Student: The target is an acetylserotonin O-methyltransferase dimerisation domain-containing protein from Chloroflexota.

Target sequence: MSTNNGNNCHPQKDIDLDLLIFIERYATNLLKWDILTFFGHHPNNQQTAQDIALEIGRSYRAIRPELGDLAMLGILNKFDNHNQPKYQLTSNPALRSLTLKFSRGKPSVSSLQDRAFIS

Starting minibinder: SLSLEEKKERMKKLLKRAFRKFYNENPKEGVEFGKRLIELLKFLSKEEKEEKSEKKRKEIKEIAEEIADELEDEVREALEN

Computed backbone of the complex, before any changes:
């Protein structure tokens, strides 16, 4: 047992491999991408689906099922509320670190429209 | 434990597969997903300041740039067909 288990953010580790796995598992559509970017920029926020939708400029109806999926996958914590569940980024340090890194490359994605390439 | 070239090839394969899966499901959204991947890779190549070795920093930058370029080609090919 040389240095710890190497099961967390090892300084020499493959940011590229862990981040790829993160993207392939959690950022599997644009809504999830935007949700994870939001929580990477606001890692301690605990908000309802309606508040998150407002913050990222997406429809509540579109993001609510995606928030549910992300909670089932364990990247978000879902807190029971009698009327509206609230969501927060996981407390898992490795996943928090990856979420922070994921979000640094795209601070406010909605403004990165390539009109010529998309249209 | 993987060599630099093996890591490159694995990353290329995974990201191209993710892009193609997305593109087949919804071409317009798939293109946007690919562009976001490319931008993220370019950002990460620029932000690798934690690595103290200049040689390793160059390798990480080269990997991210090469994969971004290949992904850009994949996106363009998909749009042409």

Tutor: All structures and changes in binding described here are computed predictions, not laboratory measurements.

Student: What do the replacements F33Y and L40Y do to the starting binder?

Tutor: They are predicted to strengthen binding, so this variant becomes the reference, the design that later edits build on. Both sit in helix 2. Tyr33 keeps phenylalanine's packing against the target's Leu30 and Trp33, adds Thr28 and Asn29, and hydrogen bonds to the backbone of target Ala27, presumably through its new hydroxyl. Tyr40 retains leucine's contacts with the target's Ile23, Trp33 and Phe102 and reaches Gly105. The binder also shifts, and neither replacement can take the credit alone.

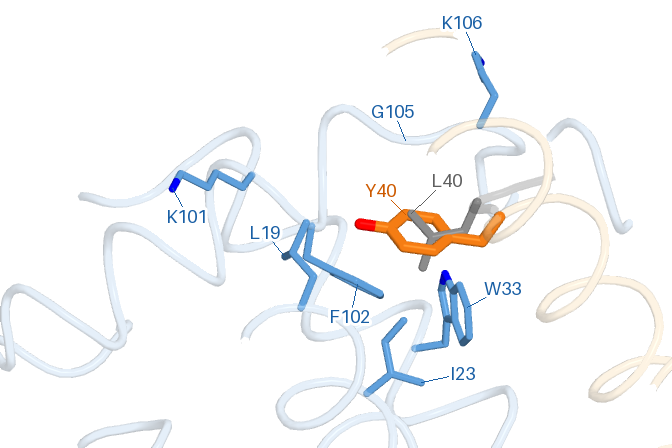
L40Y, with the old side chain gray, the new one orange, and target residues including Ile23, Trp33 and Phe102 blue. Throughout, dashed lines are the polar contacts of just the one model drawn; the text follows the consensus of the predictions, so the two can differ.

Student: How about L4K with E48V?

Tutor: The modelled interaction gets weaker, and the reference stands. Neither position has a lasting contact with the target, before or after. The binder's Leu37 loses touch with target Ile23, but the contacts offer no clear explanation.

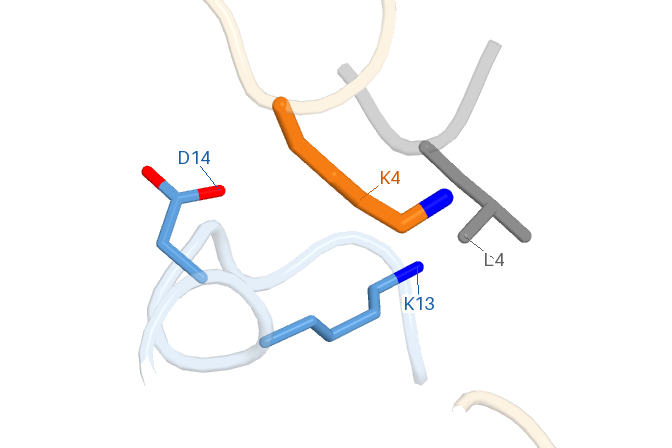
L4K and target Lys13 and Asp14, with the old binder superposed on the new pose.

Student: And L4K with F22V?

Tutor: This is a better predicted binder, and both replacements enter the reference. Position 4 still has no stable partner. Further along helix 1, Phe22 lay against target Asn29, whereas the smaller valine only grazes Thr28. The binder moves, giving up some packing while its Arg17 gains a salt bridge to target Glu24 and its Tyr40 meets target Leu19. The benefit may come from that repositioning.

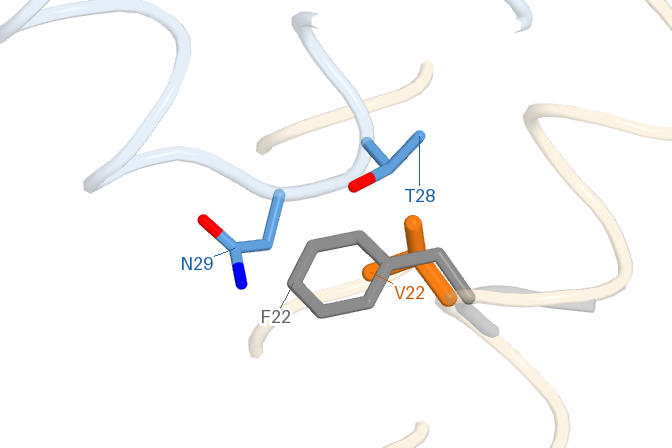
F22V and target Thr28 and Asn29, with the old binder superposed on the new pose.

Student: What does E32A do?

Tutor: Predicted binding is about the same, so it is not adopted. Glutamate and alanine alike just brush target Leu30, suggesting that this helix 2 side chain contributes little.

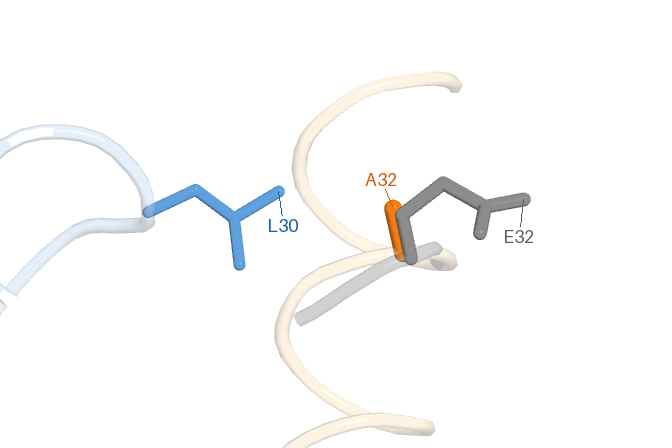
E32A beside target Leu30.

Student: What about R36E together with K56M?

Tutor: They are expected to reduce affinity and are dropped. In helix 2, Arg36 rests on the target's Leu30 and Trp33 and forms a salt bridge with Asp34. Glutamate keeps that packing, hydrogen bonds to Trp33 and pairs with target Lys106, but cannot pair with the acidic Asp34. In helix 3, methionine loses the hydrogen bond from Lys56 to the backbone of target Lys13. Either loss could matter, as could an accompanying shift in pose.

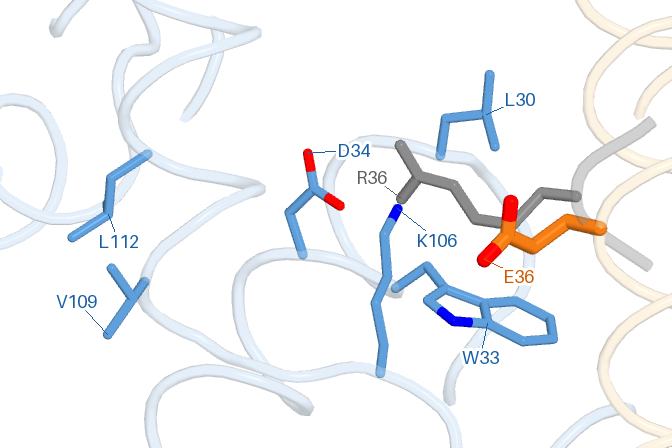
R36E among target Leu30, Trp33, Asp34 and Lys106.

Student: How does L15I fare?

Tutor: The modelled interaction gets stronger, and Ile15 joins the reference. Leucine at this helix 1 position packed against target Leu20, while isoleucine, which branches nearer the backbone, touches it only lightly. The binder's Tyr33 also loses contact with target Thr28, so the contacts do not account for the gain.

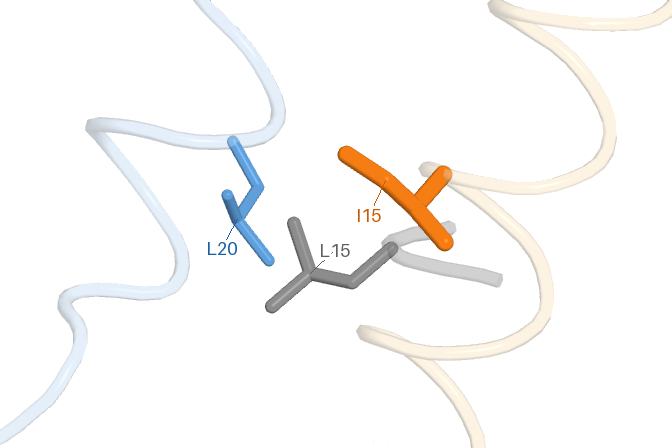
L15I beside target Leu20.

Student: What happens with L2I and Y33K?

Tutor: The variant is a far poorer predicted binder, with no reliable placement on the target, and is discarded. In the reference, the loop residue Leu2 only skims target Leu17, whereas Tyr33 nestles against the target's Ala27, Asn29, Leu30 and Trp33 and makes its backbone hydrogen bond. Exchanging that ring for a flexible, charged chain is the likelier cause, though this pair does not isolate it.

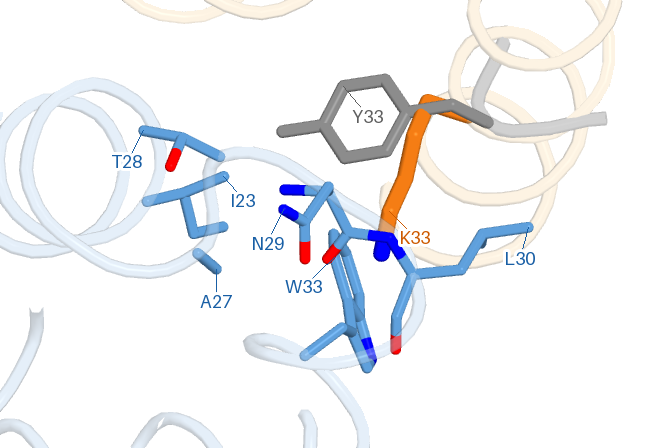
Y33K superposed on the earlier pose, with target Ala27, Asn29, Leu30 and Trp33.

Student: And L14E with L37V?

Tutor: These are predicted to weaken binding, so neither is kept. Leu14 in helix 1 covers the target's Leu20, Ile21 and Glu24. Glutamate abandons the hydrophobic partners and puts a negative charge beside Glu24. The pose changes, and the binder's Arg17 and Lys21 lose their salt bridges to that residue, although its Arg10 gains one. Repulsion and lost packing are plausible causes. Val37 in helix 2 still meets target Trp33, as leucine did, but its smaller size may contribute.

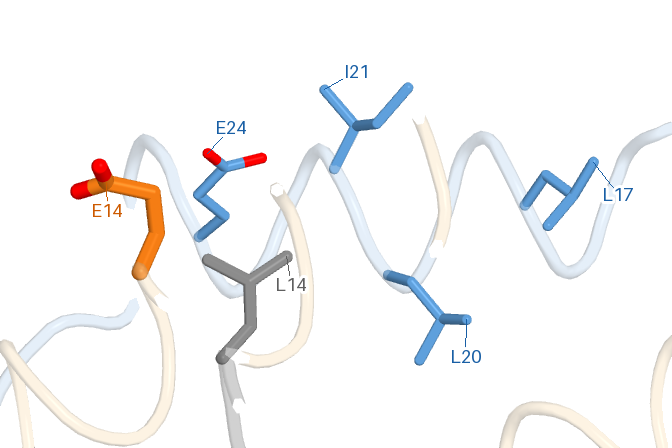
L14E among target Leu17, Leu20, Ile21 and Glu24.

Student: What comes of R10I and E48F?

Tutor: Expected affinity hardly moves, and the reference stays. Ile10 lies against target Leu17 just as arginine did, and Phe48 makes only glancing contact with target Ile15. Meanwhile the binder's Leu14 slips off target Ile21 and Glu24. The added hydrophobic surface seems to find little new to cover.

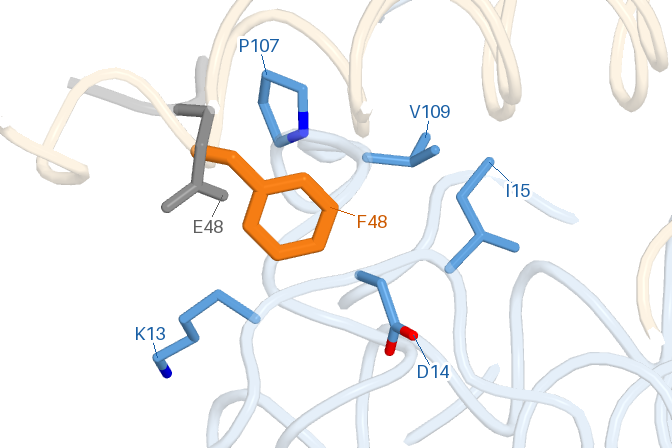
E48F with target Lys13, Asp14, Ile15, Pro107 and Val109.

Student: What about K21D, L41P and I63V together?

Tutor: The modelled interaction gets much weaker, no dependable pose emerges, and all are rejected. Lys21 formed a salt bridge with target Glu24, which aspartate would tend to repel. Leu41 lightly touched the target's Ile15 and Leu20, and Ile63 its Asp14. Proline lacks the backbone amide hydrogen that a helix relies on, so disruption of helix 2 is a reasonable suspicion, but the effects cannot be separated.

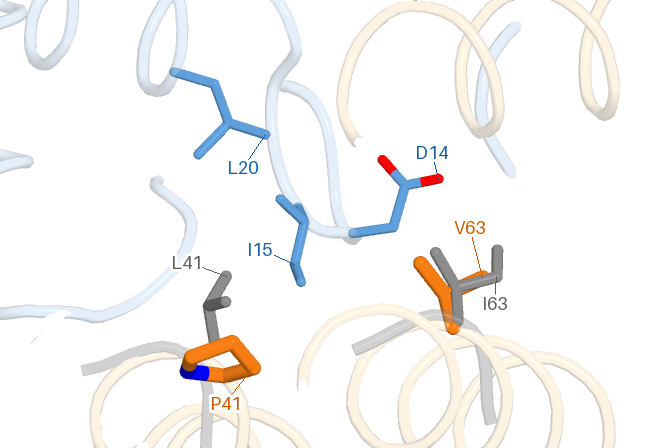
I63V and L41P superposed on the earlier pose, with target Asp14, Ile15 and Leu20.

Student: How does F43E compare?

Tutor: It leaves predicted binding essentially unchanged and is not carried forward. Phe43 in helix 2 leans on the target's Arg104 and Gly105, while glutamate scarcely reaches Gly105. The binder's Leu14 picks up target Leu17. The ring's contacts appear dispensable.

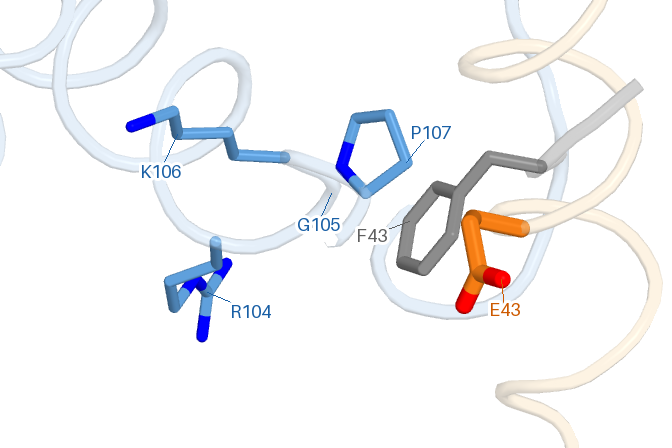
F43E beside target Arg104, Gly105, Lys106 and Pro107.

Student: And E48N?

Tutor: This is an equally good predicted binder, more or less, so the reference holds. Glutamate had no persistent contact, and asparagine merely grazes target Ile15. The pose shifts and the binder's Tyr33 loses its packing against target Ala27, with no evident net cost.

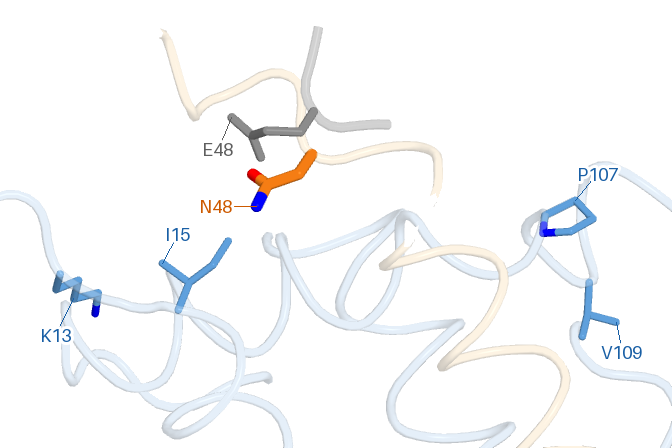
E48N with target Lys13, Ile15, Pro107 and Val109.

Student: What do K7I, E29D and A64S do?

Tutor: Together they are expected to reduce affinity, and none is retained. Position 7 trades a faint contact with target Gln12 for one with Asp14. In helix 2, the shorter Asp29 still touches target Leu30 but loses glutamate's hydrogen bond to its backbone. In helix 3, polar Ser64 gives up alanine's packing against target Ile15. The binder shifts, and its Tyr40 loses a hydrogen bond to the backbone of target Phe102. Any of these losses might be responsible.

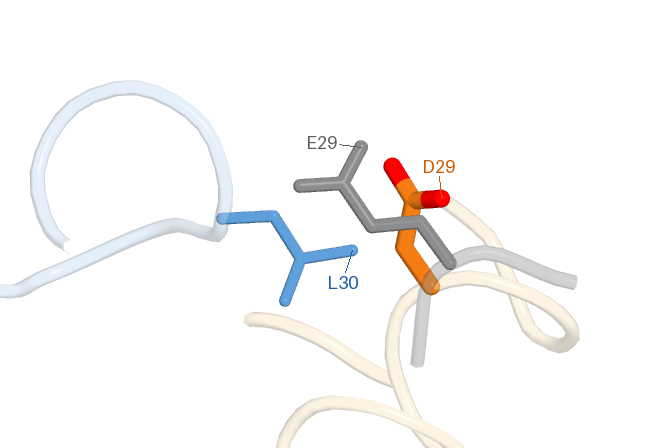
E29D and target Leu30, with the old binder superposed on the new pose.

Student: What about Y33L alone?

Tutor: It is predicted to weaken binding greatly, so tyrosine stays. Leucine still reaches the target's Leu30 and Trp33, but loses the packing against Ala27 and Asn29 and the hydrogen bond to the Ala27 backbone. Here the effect belongs to one position. Hydrophobicity alone is apparently not enough: tyrosine's long, rigid ring can cover the nonpolar residues while holding a hydroxyl out to the target's loop.

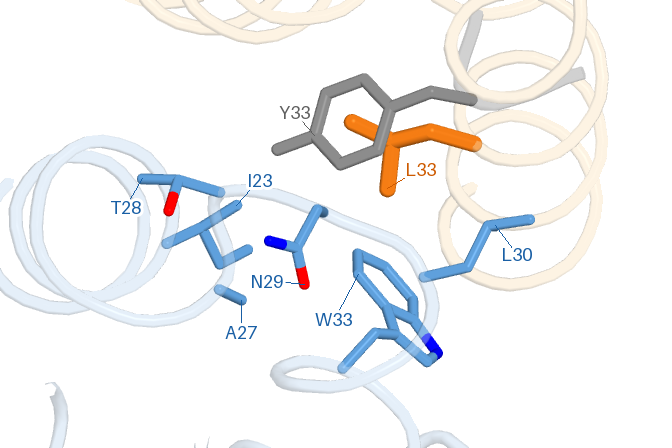
Y33L among target Ala27, Asn29, Leu30 and Trp33.

Student: How do R17K, R36D and E47Q fare?

Tutor: They make a poorer predicted binder and are set aside. Lys17 preserves the salt bridge to target Glu24, and position 47 has no regular partner either way. Asp36, however, loses arginine's packing on the target's Leu30 and Trp33 and its bridge to Asp34, pairing instead with target Lys106 and Arg115. Both variants with an acid here fall behind despite new salt bridges, which suggests that arginine suits the site, though each carries other replacements.

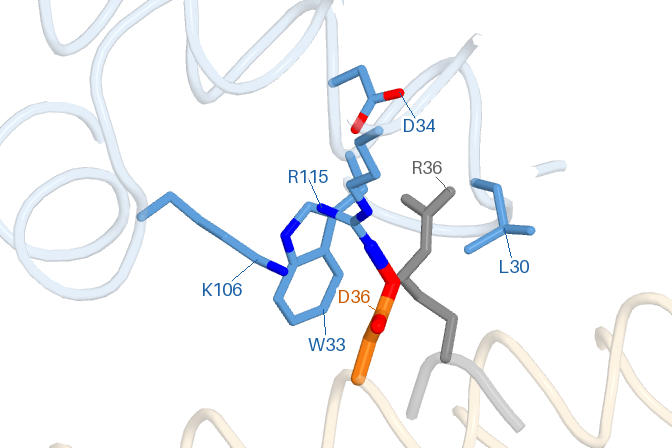
R36D with target Leu30, Trp33, Asp34, Lys106 and Arg115.

Student: What is the effect of K21V?

Tutor: The modelled interaction is about as strong as before, and the reference keeps lysine. Valine loses the salt bridge to target Glu24, while the binder's Glu50 gains one to target Arg104. The Lys21 bridge may be expendable, or the new pair may compensate.

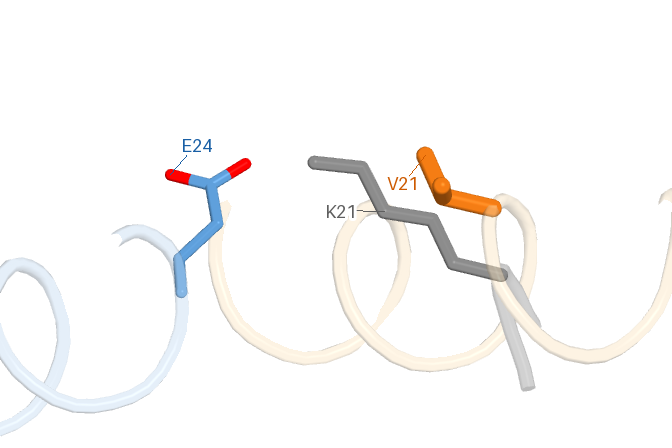
K21V beside target Glu24.

Student: And L14I?

Tutor: That is expected to enhance affinity, and the variant becomes the reference. Isoleucine keeps leucine's contacts with the target's Leu20, Ile21 and Glu24 and adds Leu17. The side chains are the same size, so the different branching probably fits this largely hydrophobic helix face more closely.

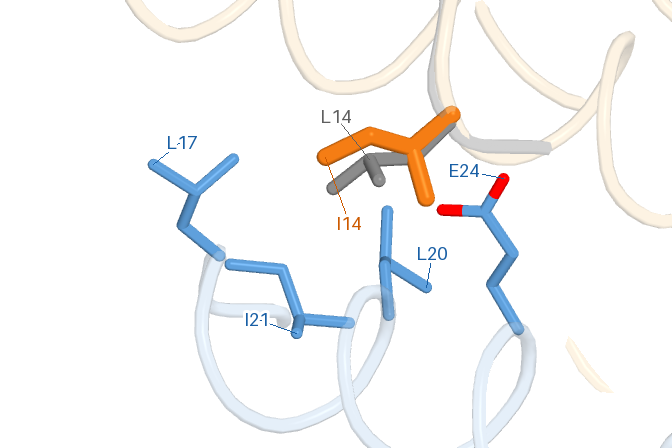
L14I among target Leu17, Leu20, Ile21 and Glu24.

Student: What about L37F, F43L and E48V?

Tutor: They are predicted to strengthen binding, and all are carried forward. Where Leu37 met only target Trp33, the larger phenylalanine also spans Leu20 and Ile23. Leu43 gives up the contacts with target Arg104 and Gly105, and position 48 remains without a steady partner. Elsewhere, the binder's Lys7, Ile15 and Ile67 gain packing against the target's Leu17, Leu20 and Ile15, respectively. Fuller hydrophobic coverage by Phe37 is the most plausible reason, although no variant tests it alone.

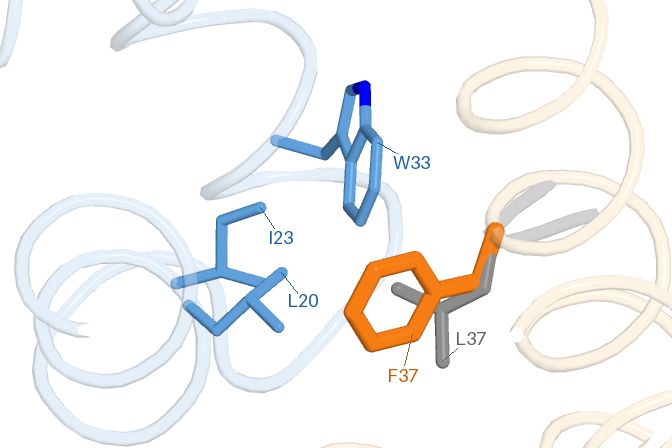
L37F and target Leu20, Ile23 and Trp33, with the old binder superposed on the new pose.

Student: Which design is best overall?

Tutor: That last variant, a far better predicted binder than the starting design, with a confidently modelled interface. It carries L4K, L14I, L15I, F22V, F33Y, L37F, L40Y, F43L and E48V.

Final sequence: SLSKEEKKERMKKIIKRAFRKVYNENPKEGVEYGKRFIEYLKLLSKEVKEEKSEKKRKEIKEIAEEIADELEDEVREALEN

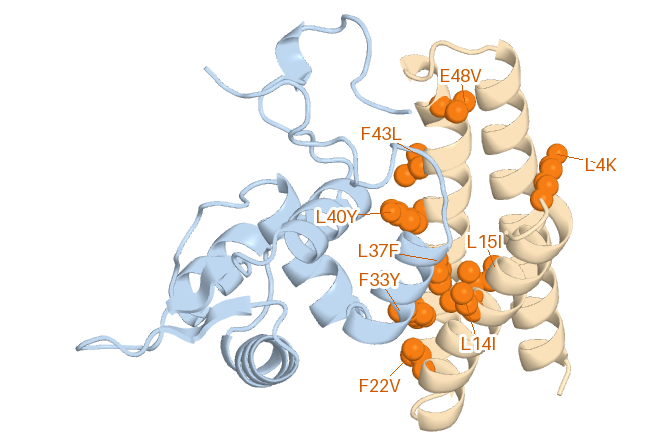
The final complex, with the target pale blue, the binder pale orange and side chains that differ from the start as orange spheres.

Student: So what does this target want from a binder?

Tutor: The predictions favor aromatic side chains along helix 2, gathered around target Trp33. The clearest case is the binder's Tyr33, which combines ring packing with a hydrogen bond to the backbone of target Ala27. Phe37 and Tyr40 extend the coverage across the target's Leu20, Ile23 and Phe102, though each arrives with other replacements. Nearby, the favored designs keep Arg36 to pair with target Asp34, and Glu29 to reach the backbone of target Leu30.

On helix 1, they favor isoleucine at positions 14 and 15, alongside Met11, facing the hydrophobic patch around target Leu20, with a positive residue such as Arg17 near target Glu24. On helix 3, nonpolar Ala64 and Ile67 lie against target Ile15. Binder positions 21, 32, 43 and 48 appear more tolerant.

The predictions argue most directly against replacing Tyr33 with leucine. With less certainty, because the replacements come in groups, they also discourage lysine at 33, acidic residues at 14 or 36, and proline within helix 2.